Side-chain replacements in an antibody Fv directed at a BolA family protein

The target is a BolA family transcriptional regulator, with the sequence: MSSAPNPRVALIQAALQGLAPVSLDVVDESHKHAGHEGARDGRGHFAVDIVSEVFAGLAPLARHRRVFAAVGSLMQTDIHALSIKARTPAEAGL

The site is a largely helical patch with adjoining loops. The binder is an antibody Fv with a heavy chain (HC) and a light chain (LC), and its starting sequence is: VH: QVQLVQSGAEVKKPGASVKVSCKASGYTFTLYFLHWVRQAPGQGLEWMGYIFALANEIKYNEKFKGKATMTSDTSASTAYMELSSLRSDDTAVYYCAREAEENVALAYWGQGTTVTVSS VL: DIVMTQSPSTLSASVGDRVTITCKASQSINKHLAWYQQKPGKAPKLLISDATSLQSGVPSRFSGSGSGTEFTLTISSLQPDDFATYFCQQEYDDPFTFGQGTKLEIK

Co-folded model of the target and the binder:
Amino acid sequence: MSSAPNPRVALIQAALQGLAPVSLDVVDESHKHAGHEGARDGRGHFAVDIVSEVFAGLAPLARHRRVFAAVGSLMQTDIHALSIKARTPAEAGL
Amino acid sequence: QVQLVQSGAEVKKPGASVKVSCKASGYTFTLYFLHWVRQAPGQGLEWMGYIFALANEIKYNEKFKGKATMTSDTSASTAYMELSSLRSDDTAVYYCAREAEENVALAYWGQGTTVTVSS
Amino acid sequence: DIVMTQSPSTLSASVGDRVTITCKASQSINKHLAWYQQKPGKAPKLLISDATSLQSGVPSRFSGSGSGTEFTLTISSLQPDDFATYFCQQEYDDPFTFGQGTKLEIK
């Protein structure tokens, strides 16, 4: 790990606390997309692996909407693309 | 109230293009998936794809890749679908539809846009 | 692609009848199934989401059941307004495919 925390990861983590996750992993993947047309505005690419009971009964696409709604305005300021793995505790073996 | 108002009927010749619009009101356009569904005369419903403007995400049913191009204008709360290289079997009613608030079932539908492709 | 197969394709019934329409998925879709009603010249109308959840404003004579691969829509006492075409749609995985439809006609 480098000497400084990743501020965008921290912002995403804070935003996703509203989904009451029992497990949350956010990875900055922006280096995999350097030079991509969509990344030229300085926004990053992130992967989210989130486990929360709020996803119970939701179809995969509804889980995507809940995660995107929770990150909110970060989609306009900090996030260019967001990869989502969203599971319930039961689905994650917890 | 949620409303989806589509552009008017179109009659086109084979080889032409058409762009169908779907103007949304009564909700925040970027926060919900907006789907396109077609129905050929006397036939069932076919899912064509969706647009989710908040994420800049567009997903196509593979059957319609290269035929359909979906875009949106967020400032106008309007989704578009362009159909290219039209053929007679593209004749159909094209619907836009928005998911429900609590799940992904299509609760709100535009009135449909009839596209007729004939010589 | 998940194939959705409805049966029957056409159903003739009388006012007051109990009718059942079946939708079968080619693989498990859990409970992620919706039912729609469509009348000629009109957009589809959502009746039921998540296999069993009745949409607001839909009469209680409509009900849905099932999970996994087999689902039913039941109308407990058919009314004149119910003669229409009914479609199921799976909401589990893209492409979000529809059944071929069931036309419910007056006997």
């Amino acid at each position: 790990m480098s000497s400084a925390p990743n501020p965008r990861v921290a912002l995403i983590q804070a935003a996703l606390q509203g989904l009451a996750p029992v497990s949350l992993d956010v990875v900055d993947e922006s280096h995999k997309h350097a030079g991509h047309e969509g990344a030229r505005d300085g926004r990053g690419h992130f992967a989210v692996d989130i486990v929360s009971e709020v996803f119970a009964g939701l179809a995969p696409l509804a889980r995507h909407r809940r995660v995107f709604a929770a990150v909110g305005s970060l989609m306009q300021t900090d996030i260019h693309a967001l990869s989502i793995k969203a599971r319930t505790p039961a689905e994650a073996g917890l | 109230q949620v409303q989806l108002v589509q552009s008017g009927a179109e009659v086109k010749k084979p080889g032409a293009s058409v762009k169908v619009s779907c103007k949304a009101s009564g909700y925040t356009f970027t926060l919900y998936f907006l789907h396109w569904v077609r129905q050929a005369p006397g036939q069932g419903l076919e899912w064509m794809g969706y647009i989710f403007a908040l994420a800049n995400e567009i997903k196509y049913n593979e059957k319609f890749k290269g035929k359909a191009t979906m875009t949106s204008d967020t400032s106008a709360s309007t989704a578009y679908m362009e159909l290219s290289s039209l053929r007679s079997d593209d004749t159909a009613v094209y619907y836009c539809a928005r998911e429900a608030e609590e799940n992904v079932a299509l609760a709100y539908w535009g009135q449909g846009t009839t596209v007729t492709v004939s010589s | 692609d998940i194939v959705m197969t409805q049966s029957p394709s056409t159903l003739s019934a009388s006012v007051g009848d109990r009718v059942t329409i079946t939708c079968k998925a080619s693989q498990s879709i859990n409970k992620h199934l919706a039912w729609y009603q469509q009348k000629p010249g009109k957009a589809p109308k959502l009746l039921i989401s998540d296999a069993t959840s009745l949409q607001s404003g839909v009469p209680s004579r409509f009900s849905g059941s099932g999970s996994g691969t087999e689902f039913t829509l039941t109308i407990s006492s058919l009314q004149p307004d119910d003669f229409a075409t009914y479609f199921c749609q799976q909401e589990y995985d893209d492409p979000f495919t529809f059944g071929q439809g069931t036309k419910l006609e007056i006997k």

Numbering is sequential along each chain, and residues without an HC or LC label belong to the target. The site includes P60, L61, A62, H64, R65, F68 and M75 in helices, and G57, L58 and A59 in a loop. All structures and effects on binding described here are computed predictions, not measurements. Each trial alters the best design so far, called the parent, and is compared with it.

Trial 1 makes two HC replacements, Y to F at position 32 and E to S at position 102. HC Y32 lies against R65, while HC E102 only grazes L58 and R65. The pair is predicted to reduce binding and is not kept. The variant has no reliable pose, so the loss cannot be assigned to either the missing hydroxyl or the missing charge.

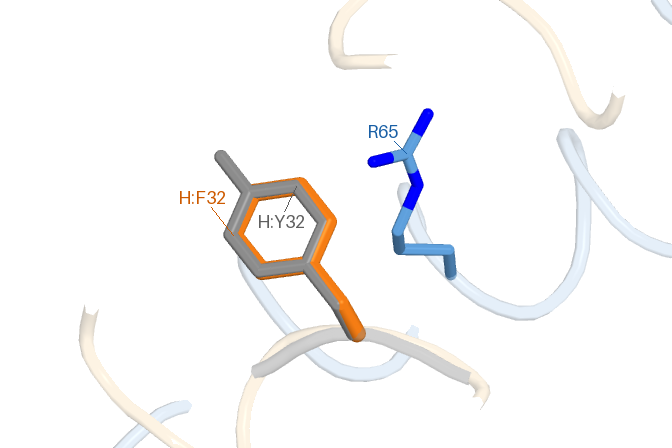
HC Y to F at position 32, overlaid on the parent's pose near target R65, with the old side chain gray, the new one orange and the target blue. Dashes in these pictures mark polar contacts in a single prediction; the discussion ignores those that don't recur across predictions.

Trial 2 changes A to W at HC position 100, where the alanine makes a backbone hydrogen bond to R65. Placed in the parent, tryptophan shifts predicted binding unfavorably. Its contacts are uncertain, but so large a ring may disturb the loop shape that presents this backbone to the arginine.

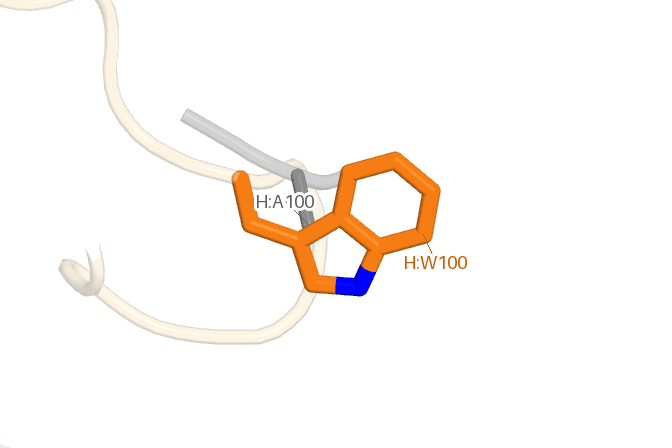
HC A to W at position 100, with no target residue near enough to be drawn.

Trial 3 changes F to W at HC position 33, in the first heavy-chain loop, where the phenylalanine rests against L61, H64 and R65. The replacement likely disfavors complex formation. No dependable pose emerges, and one plausible reading is that the space among these target residues suits a single ring better than the wider indole.

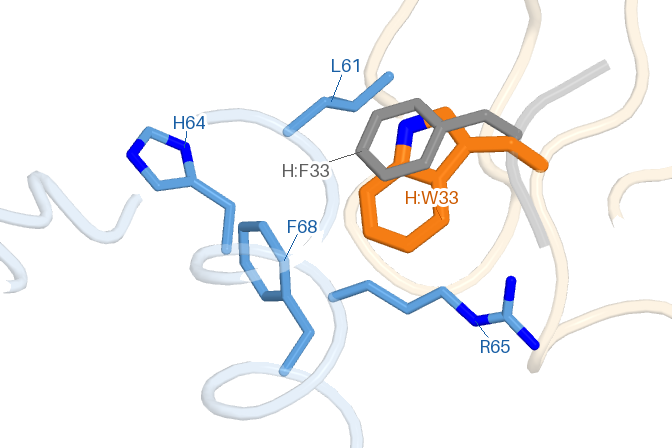
HC F to W at position 33, with target L61, H64, R65 and F68.

Trial 4 combines V to Y at HC position 104 with Y to W at LC position 92. HC V104 sits on L61 and A62, and LC Y92 brushes P60. The prediction is reduced binding, and the starting design remains the parent. Both side chains grow, so crowding is possible, but the complex is too uncertain to implicate either one.

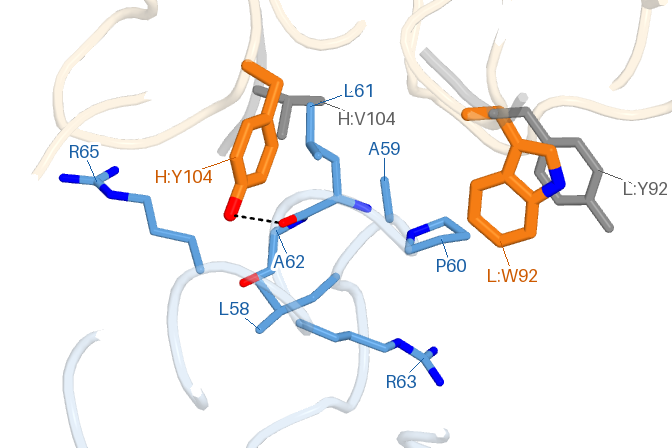
HC V to Y at position 104 and LC Y to W at position 92, with target L58 through R63 and R65.

Trial 5 changes E to D at HC position 101, another residue with a backbone hydrogen bond to R65. The replacement leaves modelled binding about where it was and is not carried forward. HC D101 makes the same bond, as might be expected of a contact that does not rely on side-chain length.

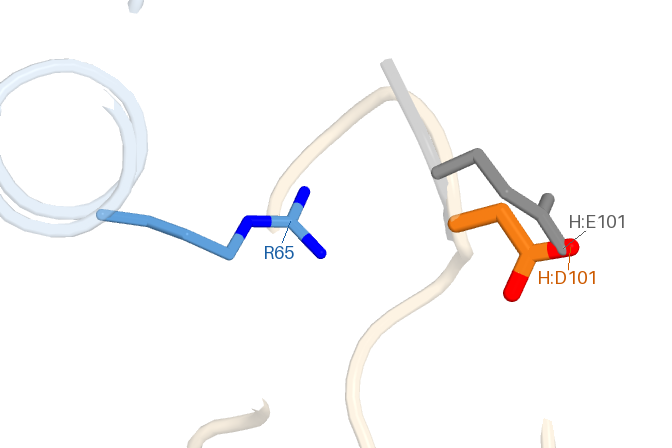
HC E to D at position 101, with target R65.

Trial 6 changes F to Y at HC position 33, where the parent's ring meets L61, H64 and R65. This likely favors complex formation, and the variant becomes the parent. HC Y33 stays against L61 and R65, though no longer against H64. Tyrosine keeps the single ring and adds a hydroxyl that may suit the polar groups nearby, although no hydrogen bond from it is evident in this structure.

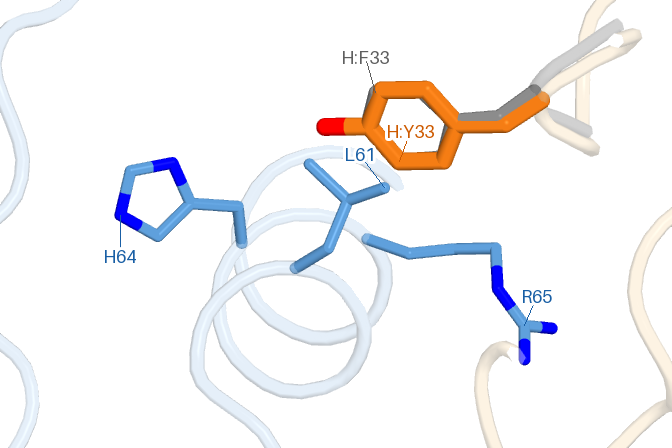
HC F to Y at position 33, with target L61, H64 and R65.

Trial 7 changes E to W at HC position 99, in the third heavy-chain loop. The glutamate lies against R65 and forms a salt bridge with it. The replacement is predicted to reduce binding and is set aside. HC W99 touches L61, A62 and R65, and HC L31 gains a backbone hydrogen bond to R65. However, the salt bridge disappears, as do the backbone bonds to R65 from HC A100, HC E101 and HC N103. Added nonpolar contact apparently cannot repay the loss of this polar network around the arginine.

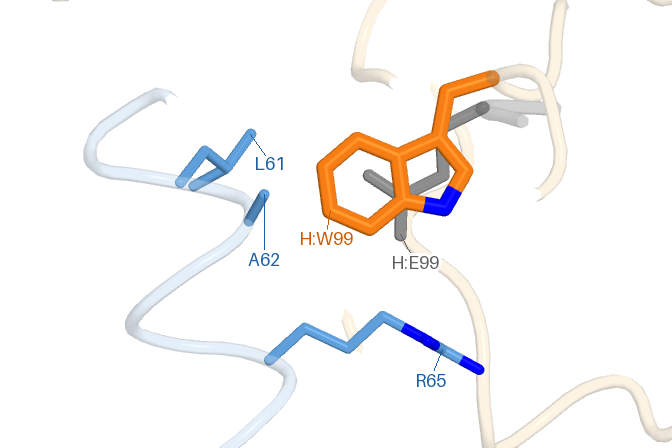
HC E to W at position 99, with target L61, A62 and R65.

Trial 8 makes two HC replacements, Y to W at position 33 and E to D at position 102. HC Y33 contacts L61 and R65, while HC E102 lightly touches L58, R65 and R66. Together they shift predicted binding sharply for the worse, leaving no trustworthy pose. The result agrees with the cost of tryptophan in trial 3, though the shorter acid may also contribute.

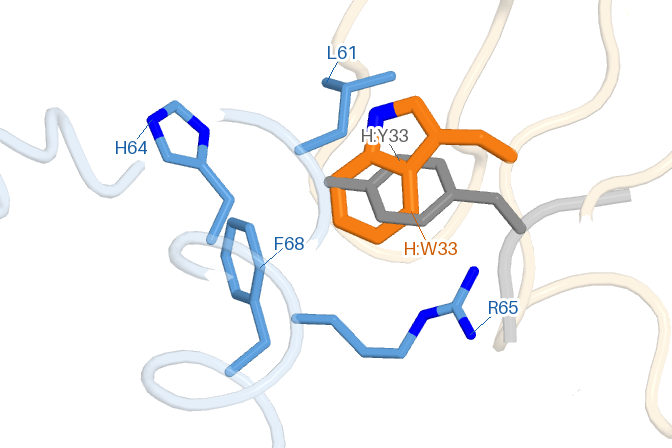
HC Y to W at position 33, with target L61, H64, R65 and F68.

Trial 9 changes E to L at HC position 101, whose backbone bonds to R65. Leucine likely disfavors complex formation strongly, and the variant cannot be placed with confidence. A backbone contact alone does not explain this. Since aspartate is tolerated here, a negative or at least polar side chain may help near the arginine or support the loop's shape.

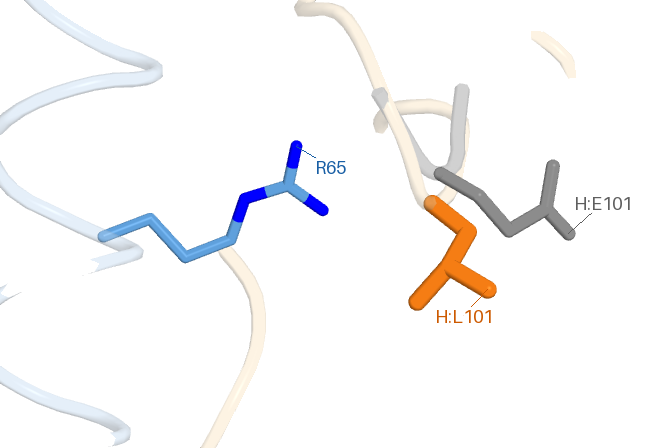
HC E to L at position 101, with target R65.

Trial 10 changes F to A at HC position 52, in the second heavy-chain loop, where the ring lies against R65 and F68. The prediction is a large reduction in binding, with no reliable pose. A methyl group probably cannot cover the surface that the phenylalanine shares with the arginine and the target's aromatic ring.

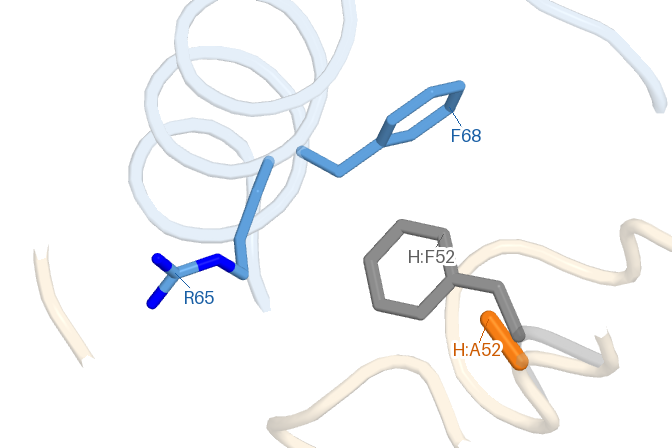
HC F to A at position 52, overlaid on the parent's pose, with target R65 and F68.

Trial 11 changes T to S at LC position 52, which has no persistent contact with the target. Computed binding stays about where it was, and the parent is retained. The serine makes no lasting contact either, so the lost methyl group appears to matter little.

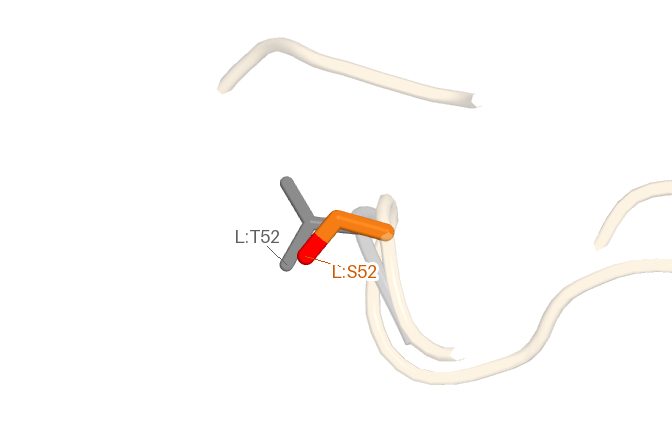
LC T to S at position 52, with no target residue near enough to be drawn.

Trial 12 changes L to V at HC position 54, where the leucine rests on F68 and M75. The replacement likely disfavors complex formation by a wide margin. The new contacts cannot be read reliably. Valine is also hydrophobic, but it is shorter and branches closer to the backbone, so it may fail to reach this patch or may strain the loop.

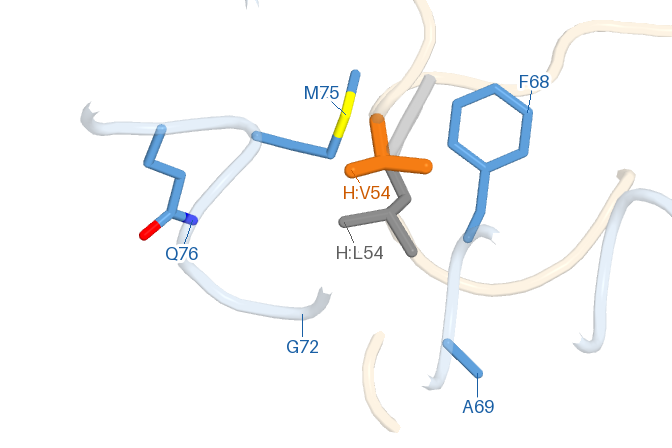
HC L to V at position 54, with target F68, A69, G72, M75 and Q76.

Trial 13 makes two LC replacements, Y to D at position 92 and D to L at position 94. LC Y92 grazes P60, and LC D94 has no stable target contact. The pair is predicted to enhance binding, and both join HC Y33 in the new parent. LC D92 still only grazes P60 and LC L94 has no stable contact, so the contacts do not explain the gain, and neither replacement can be credited alone.

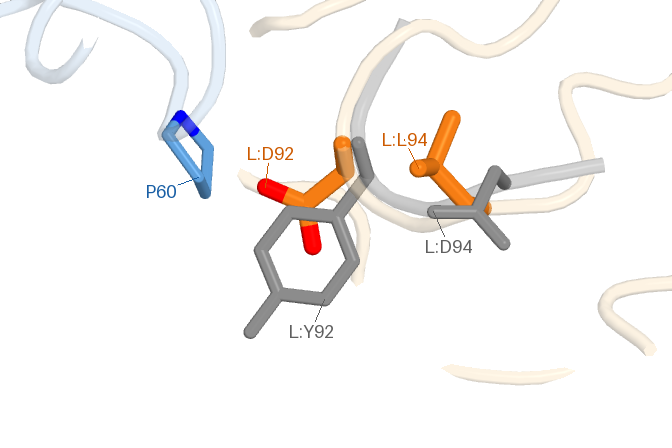
LC Y to D at position 92 and D to L at position 94, with target P60.

Trial 14 changes D to T at LC position 92, which is in marginal contact with P60. Threonine leaves predicted binding essentially where it was, so the aspartate stays. The light touch on P60 persists, while HC N103 loses its backbone hydrogen bond to R65 at no evident cost. A negative charge thus seems unnecessary at LC position 92.

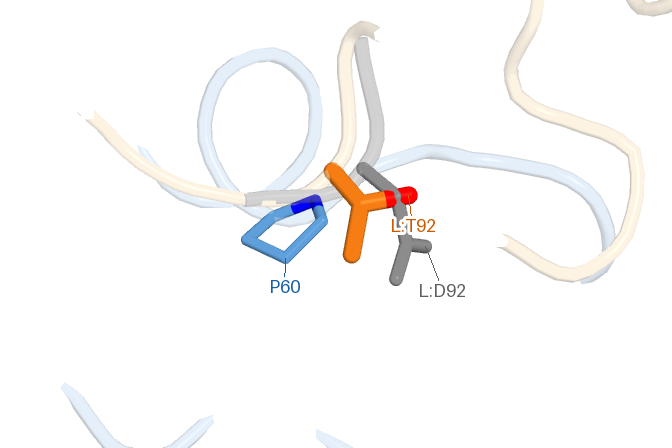
LC D to T at position 92, with target P60.

Trial 15 changes E to D at HC position 99, where the glutamate both leans on R65 and pairs with its charge. The replacement likely favors complex formation and is kept. HC D99 retains the salt bridge without the accompanying packing. Elsewhere, HC Y33 gains a hydrogen bond to the backbone of L61, and LC L94 now rests against L61. The shorter acid may let the neighboring loops settle closer to the target while preserving the charge pair that tryptophan removes.

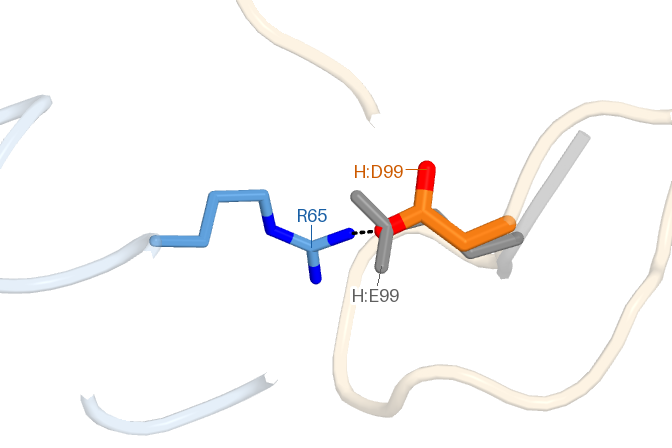
HC E to D at position 99, with target R65.

The best design overall is that of trial 15, which differs from the start by HC Y33, HC D99, LC D92 and LC L94. Its predicted binding is far better than that of the starting design, and its interface is modelled with confidence. Its sequence is: VH: QVQLVQSGAEVKKPGASVKVSCKASGYTFTLYYLHWVRQAPGQGLEWMGYIFALANEIKYNEKFKGKATMTSDTSASTAYMELSSLRSDDTAVYYCARDAEENVALAYWGQGTTVTVSS VL: DIVMTQSPSTLSASVGDRVTITCKASQSINKHLAWYQQKPGKAPKLLISDATSLQSGVPSRFSGSGSGTEFTLTISSLQPDDFATYFCQQEDDLPFTFGQGTKLEIK

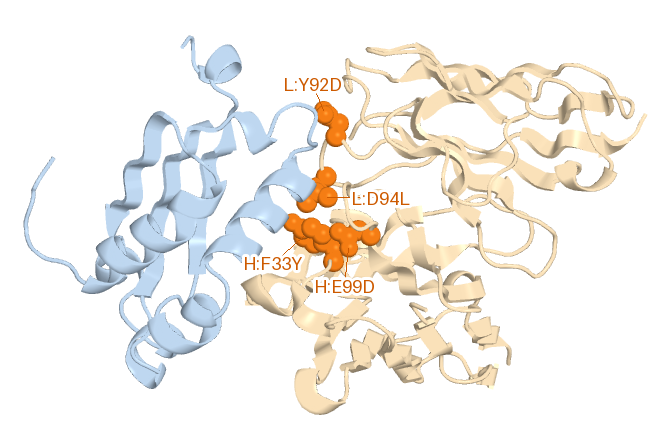
The whole final complex, with the target pale blue, the binder pale orange and the side chains that differ from the start as orange spheres.

The predictions favor a binder that surrounds R65 and covers the hydrophobic surfaces beside it. R65 is best served by an acid at HC position 99, preferably aspartate, with backbone hydrogen bonds from HC positions 100, 101 and 103 and aromatic rings at HC positions 32, 33 and 52. Among the residues tried, alanine is preferred at HC position 100, either acid at HC position 101, and tyrosine at HC position 33. L61 is covered by HC Y33, HC Y50, HC V104, LC L94 and LC F96. F68 is met by HC F52, HC L54 and HC A55, with the leucine also reaching M75.

The predictions argue against tryptophan at HC positions 33, 99 and 100, leucine at HC position 101, and trimming the hydrophobic side chains at HC positions 52 and 54. The peripheral LC positions 52 and 92 are more permissive. Within the core, they favor small adjustments that keep an existing ring or charge over large additions of bulk.